Scientist: How does a nanobody grip a site made largely of loops, where charged groups, exposed backbone and aromatic rings lie side by side? The target is the motility quorum-sensing regulator MqsR, from Gammaproteobacteria.

Its sequence is: MDNSMSESRRPSYNLNDIKKAFNNEHKLRMTVSAKQGQLALGFSDHDVVEAIQSLTSTDFYKSMAPVTPGFTAWQDVYKANFKGVHLYIKFQVNTYGELILSFKEK

The starting nanobody is: QVQLVESGGGLVQPGGSLRLSCAASGFTISDHIQIWVRQAPGKGPEWIAYIWLEGRLYRDDSTKGRFTISRDNAKNTLYLQMTSLKPEDTALYYCARLSIVLASFDYRGPGTQVTVSS

Predicted complex (target, then binder):
Amino acid sequence: MDNSMSESRRPSYNLNDIKKAFNNEHKLRMTVSAKQGQLALGFSDHDVVEAIQSLTSTDFYKSMAPVTPGFTAWQDVYKANFKGVHLYIKFQVNTYGELILSFKEK
Amino acid sequence: QVQLVESGGGLVQPGGSLRLSCAASGFTISDHIQIWVRQAPGKGPEWIAYIWLEGRLYRDDSTKGRFTISRDNAKNTLYLQMTSLKPEDTALYYCARLSIVLASFDYRGPGTQVTVSS
Repeated sequence: MDNSMSESRRPSYNLNDIKKAFNNEHKLRMTVSAKQGQLALGFSDHDVVEAIQSLTSTDFYKSMAPVTPGFTAWQDVYKANFKGVHLYIKFQVNTYGELILSFKEK
Repeated sequence: QVQLVESGGGLVQPGGSLRLSCAASGFTISDHIQIWVRQAPGKGPEWIAYIWLEGRLYRDDSTKGRFTISRDNAKNTLYLQMTSLKPEDTALYYCARLSIVLASFDYRGPGTQVTVSS
């Protein structure tokens, strides 16, 4: 009852584990919209890895409950400033246990 | 080194209750995501409940709120409280840990059998 809220101020995933999951360009798993946004910003895959590796606990914004039917995973959102661009970077595991990243400029 | 060991199963009458335990060693459970899974003979695994960092929960609606997952960080132990048990709840119950680094559930216990029959 107490944690049935749709949002939390505490992360659902360990940040160091997120960094280990995405410490190499070949390990990136991105939503289609994030890949499109990456290309529009002129960011290489290396830039995406760098943005993730530069995150700190103070960049954490919120964790959100799953909203799509059939998904069970909480979503962690970070606010980052990388190469002069303000990004919301989101992490969520899919139904196969794979960590997926997405982001958008704002 | 990492180990998960379930206990608390057994034979119980319909309408009864059981509390399953999953004792963890080799890691701190509050730093990881754990899940309870059940598997009945001849059926695929069924994901029952998840517990995230800081104790946030998600339950699959299939148990209709009869099962509650919880964690005791001081005992490094995960629990599944089951109530109003039905014969269809008969299954092997096990706990598992998610590794987002390996993109898989990297450790599971051997399970504890729950049998619901009159």

Colleague: Polar groups that give up water need new partners, while nonpolar surfaces need a close fit. Every structure and binding change here comes from a computer prediction, with nothing measured at the bench. Each variant is compared with the template, meaning the best design so far.

Scientist: Does E54N, in the binder's CDR2, weaken binding?

Colleague: No, it is predicted to strengthen it greatly. The starting nanobody cannot be placed reliably on the target, but N54 settles against target R10, P11 and S12, hydrogen bonding to S12 and the backbone of R10. A short, neutral amide can donate hydrogen bonds as well as accept them, which may suit this loop better than a carboxylate. This variant becomes the template.

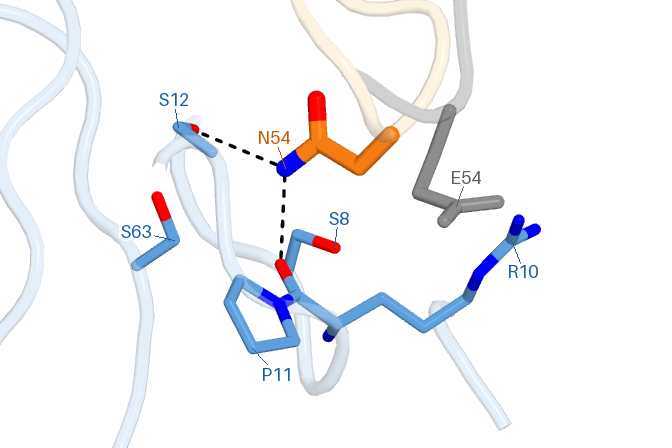
E54N beside target R10, P11 and S12, with the old side chain gray, the new one orange and target residues blue. In every panel, a dashed line is a polar contact in that particular model; a bond that most other predictions lack is treated as absent in the text.

Scientist: What happens to affinity when R56Q is introduced into CDR2?

Colleague: Predicted affinity falls sharply. R56 lies against target M5 and W74 and hydrogen bonds to the backbone of E7. With glutamine, no dependable binding arrangement emerges, so the contacts cannot show why it does so poorly. R56 stays.

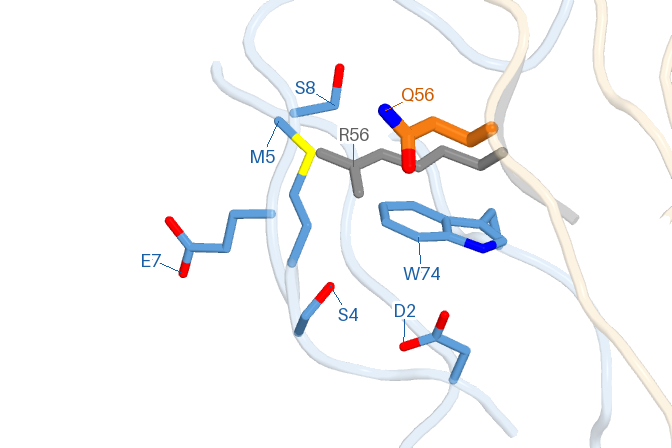
R56Q with target M5, E7 and W74.

Scientist: Rate A103Y, in CDR3, as positive, negative or null for affinity.

Colleague: Strongly negative, by prediction. A103 touches target E98, and tyrosine leaves the nanobody's placement uncertain. A spot that accommodates a methyl group may lack room for a ring.

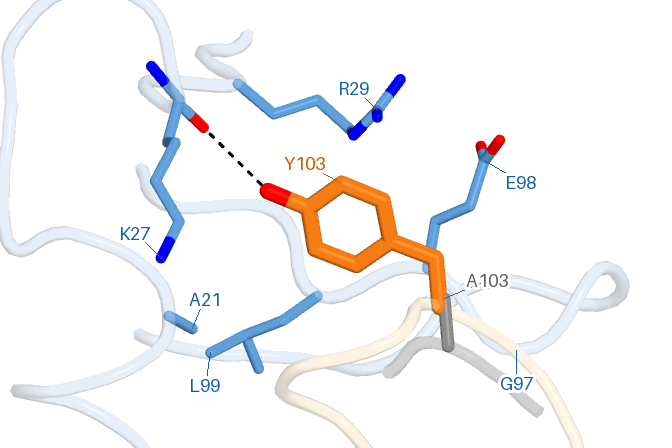
A103Y with target G97, E98 and L99.

Scientist: Does Y58Q, in CDR2, weaken binding?

Colleague: Yes, the modelled loss is large. Y58 rests on target T72, whereas the glutamine variant finds no convincing fit. Exchanging a ring for an amide probably removes useful nonpolar surface.

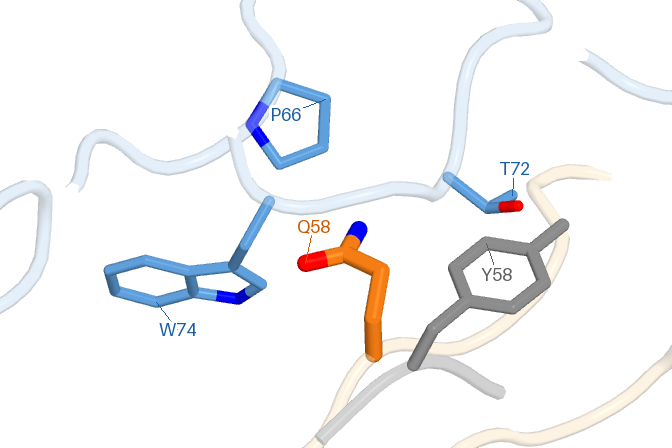
Y58Q with target P66, T72 and W74.

Scientist: What happens to affinity with Y58L at the same position?

Colleague: It is predicted to rise. Where tyrosine meets target T72, leucine meets target F71, and the binder's framework W47 and CDR2 Y50 also gain contact with F71. The smaller, still hydrophobic side chain may let these residues gather around that ring. Y58L joins E54N in the template.

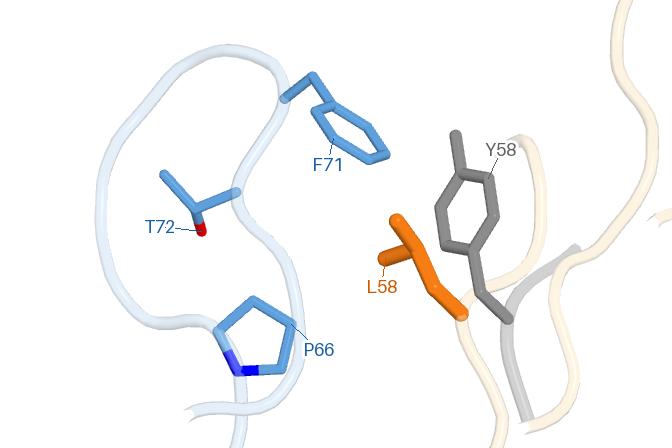
Y58L with target P66, F71 and T72.

Scientist: How would you rate L53F, also in CDR2?

Colleague: Very negative for computed affinity. L53 lies along target S12, Y13 and N14, and with phenylalanine the complex is no longer well defined. Both residues are hydrophobic, so shape is the likelier issue.

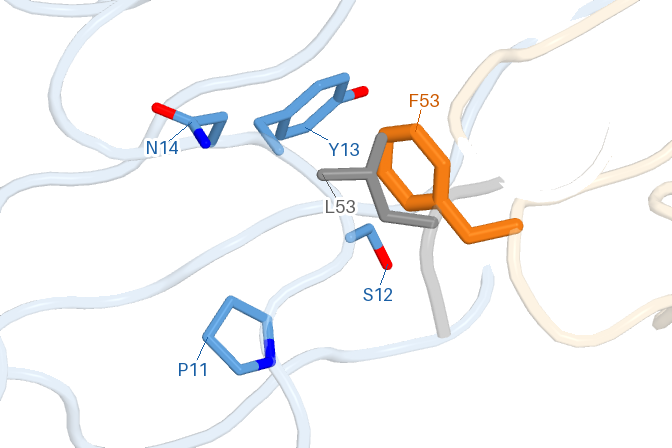
L53F with target S12, Y13 and N14.

Scientist: Does the neighboring mutation W52R weaken binding?

Colleague: Yes, severely, according to the prediction. W52 spans target S12, Y13, A73 and W74 and hydrogen bonds to Y13. The arginine variant has no trustworthy placement. A flexible, charged chain presumably cannot replace a broad ring bridging separate stretches of the target.

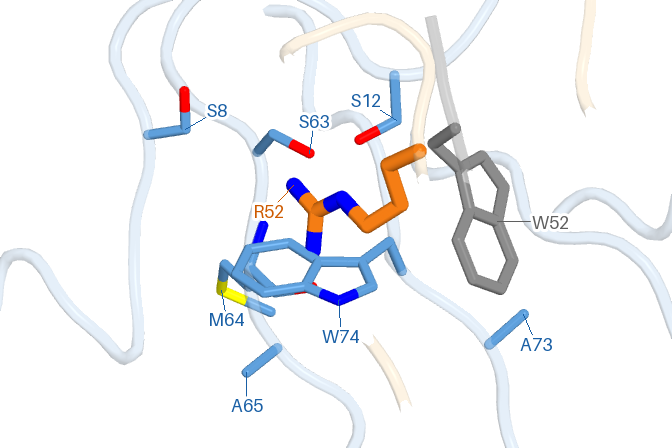
W52R laid onto the template's pose, with target S12, A73 and W74.

Scientist: What does L53M, in CDR2, do to affinity?

Colleague: Expected affinity drops steeply. Methionine keeps leucine's contacts with target S12, Y13 and N14 and adds P11, so the contacts alone don't explain the loss. Leucine's compact, branched shape may fit better than a flexible chain. The template keeps L53.

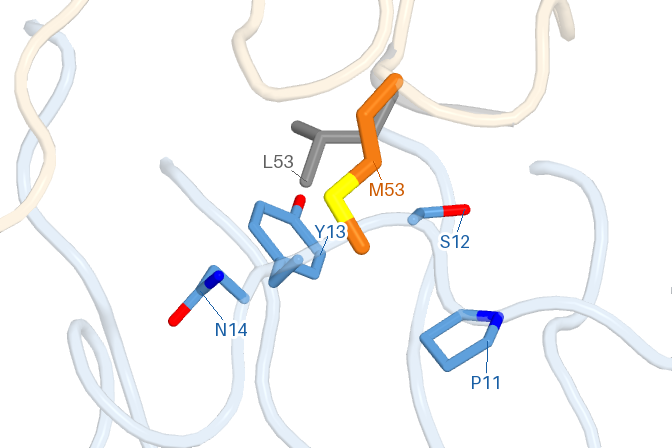
L53M with target P11, S12, Y13 and N14.

Scientist: Is I33P, in CDR1, positive, negative or null?

Colleague: The prediction is strongly negative. I33 leans on target Y13, and proline leaves the binding mode unresolved. Proline restricts the backbone and removes its amide hydrogen, so it may distort the loop as well as disturb that contact.

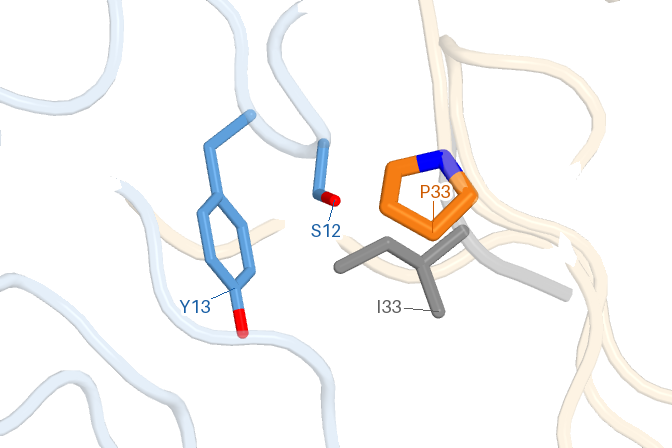
I33P with target S12 and Y13.

Scientist: Does L98M, in CDR3, weaken binding?

Colleague: No, predicted binding looks about the same. Either side chain sits against target V93 and G97, suggesting that this patch tolerates some variation in hydrophobic shape. With no clear gain, L98 stays.

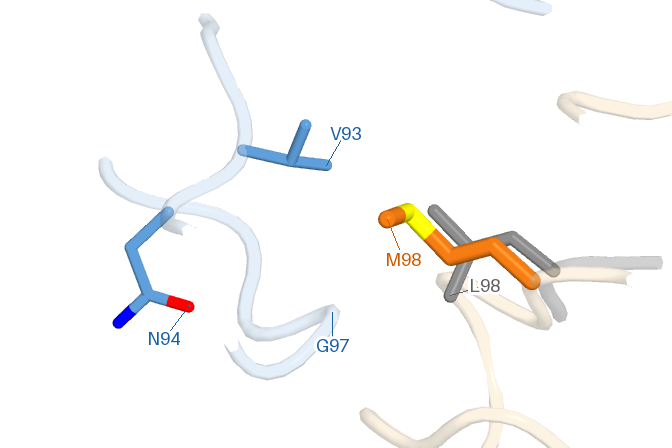
L98M with target V93, N94 and G97.

Scientist: What happens to affinity when CDR2 takes W52Q?

Colleague: Modelled affinity falls a long way, and the nanobody cannot be positioned with confidence. Glutamine can hydrogen bond, but it is probably too small to cover target S12, Y13, A73 and W74 as tryptophan does. Together with W52R, this points to a need for the ring itself.

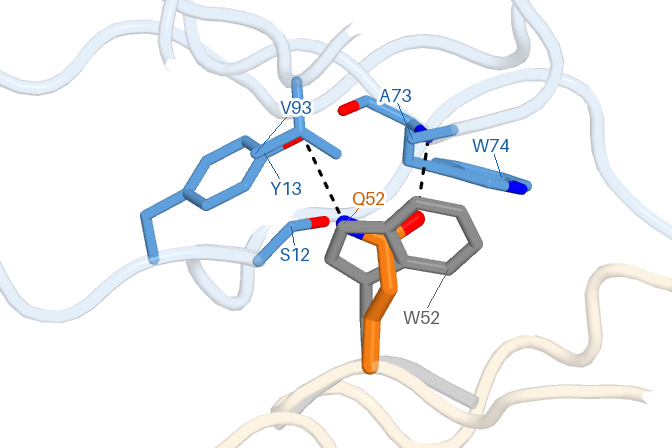
W52Q with target S12, Y13, A73 and W74.

Scientist: Rate A103N, in CDR3, for affinity.

Colleague: Heavily negative in the prediction. Asparagine retains alanine's contact with target E98 and adds a hydrogen bond to the backbone of L99, so the loss isn't evident from the contacts. As with tyrosine, extra bulk may be the trouble. A103 stays.

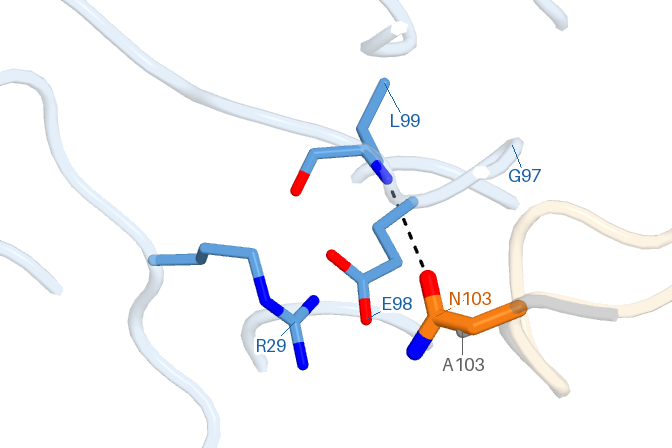
A103N with target R29, E98 and L99.

Scientist: Does R56G, in CDR2, weaken binding?

Colleague: No, computed binding is much stronger. In the current template, R56 touches target W74 and hydrogen bonds to the backbones of S4 and E7. Glycine only grazes W74. Elsewhere, binder L58 gains contact with target P66, while binder N54 loses a backbone hydrogen bond to target R10. Glycine's small size or backbone freedom may let CDR2 seat better. R56G is carried into the template.

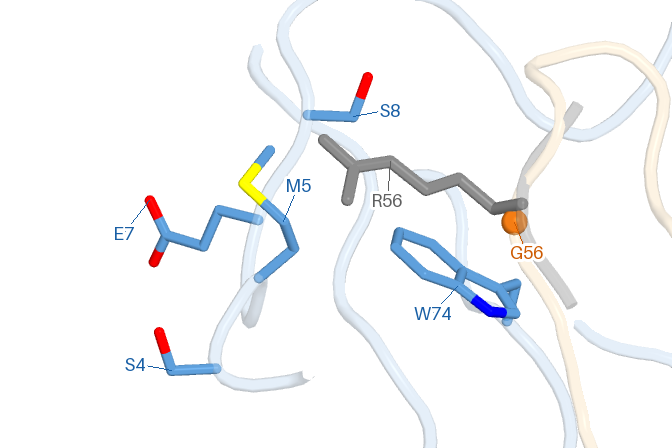
R56G with target S4, E7 and W74.

Scientist: What happens to affinity with Y50H, in CDR2?

Colleague: It is expected to fall sharply. Y50 presses against target F71, but histidine holds no consistent contact. Binder W47 shifts from target F71 to T95, and binder L58 loses target P66 and F71. The smaller, more polar ring seems unable to hold this hydrophobic cluster together.

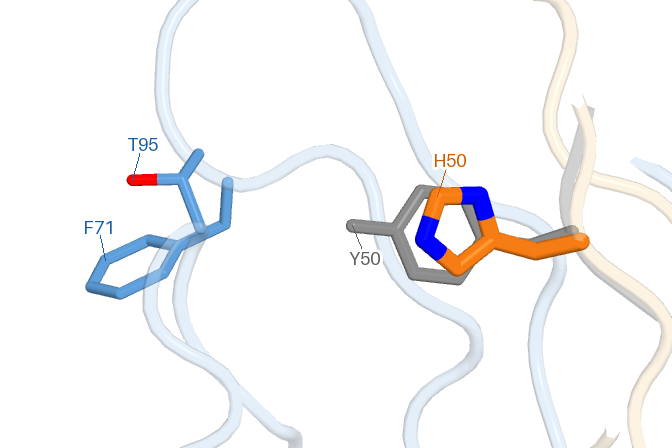
Y50H with target F71 and T95.

Scientist: How does L53Y, in the same loop, rate?

Colleague: Strongly negative for predicted affinity. Tyrosine keeps contact with target S12 and Y13 and forms a backbone-to-backbone hydrogen bond with S12, but loses leucine's contact with N14. Alongside phenylalanine and methionine, it suggests a close steric match to leucine.

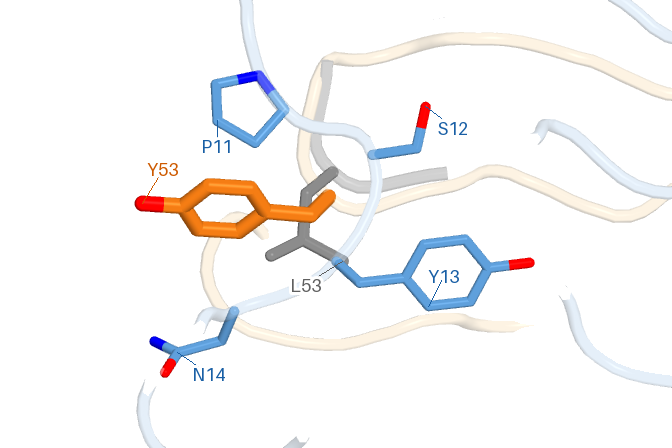
L53Y with target S12, Y13 and N14.

Scientist: Does Y50F, in CDR2, weaken binding?

Colleague: No, modelled binding is essentially unchanged. Phenylalanine meets target F71 as tyrosine does. Given the histidine result, the six-membered ring appears to matter while the hydroxyl is dispensable. The template retains Y50.

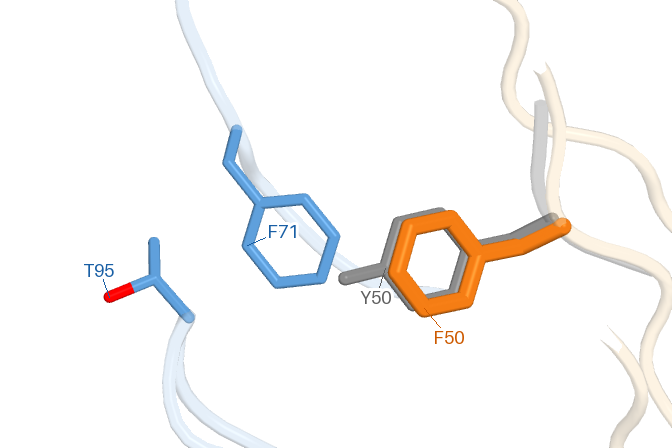
Y50F with target F71 and T95.

Scientist: What happens to affinity when G56Q is introduced into CDR2?

Colleague: Predicted affinity drops a great deal. Glutamine makes fuller contact with target W74 than glycine does, and binder R59 reaches target D2, but binder L58 loses target P66. That contact appears with glycine and disappears without it, supporting the idea that a long side chain here changes how the loop sits. G56 stays.

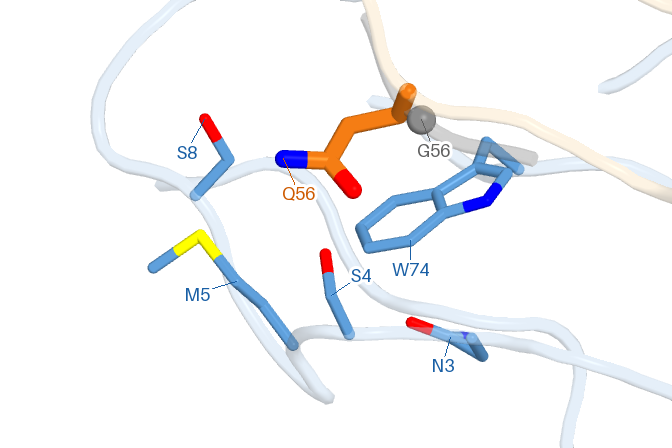
G56Q with target S4, M5 and W74.

Scientist: Which design comes out best overall?

Colleague: The one carrying E54N, R56G and Y58L. It is predicted to bind far better than the starting nanobody, with a confidently modelled interface.

Its sequence is: QVQLVESGGGLVQPGGSLRLSCAASGFTISDHIQIWVRQAPGKGPEWIAYIWLNGGLLRDDSTKGRFTISRDNAKNTLYLQMTSLKPEDTALYYCARLSIVLASFDYRGPGTQVTVSS

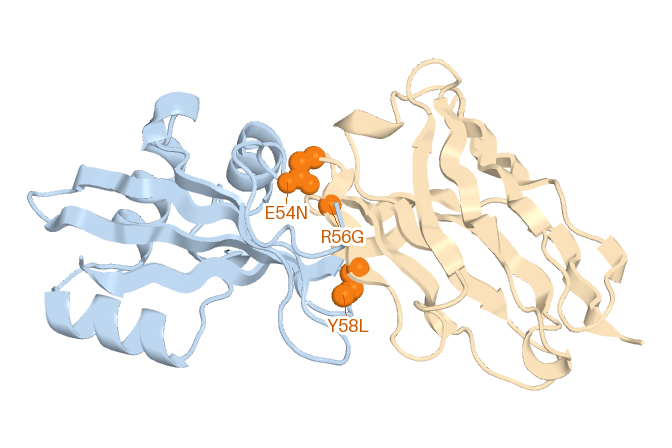
The whole final complex, with the target pale blue, the binder pale orange and the side chains that differ from the start as orange spheres.

Scientist: So what does this target want from a binder?

Colleague: The predictions favor a closely fitted CDR2. Binder W52 bridges the target's Y13 and W74 loops, L53 follows target S12 to N14, and N54 offers a short, neutral amide to target R10 and S12. Glycine is preferred at binder position 56, beside L57 and its backbone hydrogen bond to target W74. Target F71 favors a hydrophobic surround of binder W47, tyrosine or phenylalanine at 50, and leucine at 58.

In the other loops, the predictions favor keeping binder I33 against target Y13, leucine or methionine at 98 against target V93 and G97, and a small alanine at 103 beside target E98. Binder I100 contacts target Y13, D17, I18 and L99, and binder V101 contacts target D17 and K20, though no variant tests either.

The binder mutations to avoid, on these predictions, are proline at 33, histidine at 50, arginine or glutamine at 52, aromatic residues or methionine at 53, long side chains at 56, glutamine at 58, and added bulk at 103. An extra contact or hydrogen bond does not by itself improve predicted binding here, and the fit of the whole loop appears to count for more.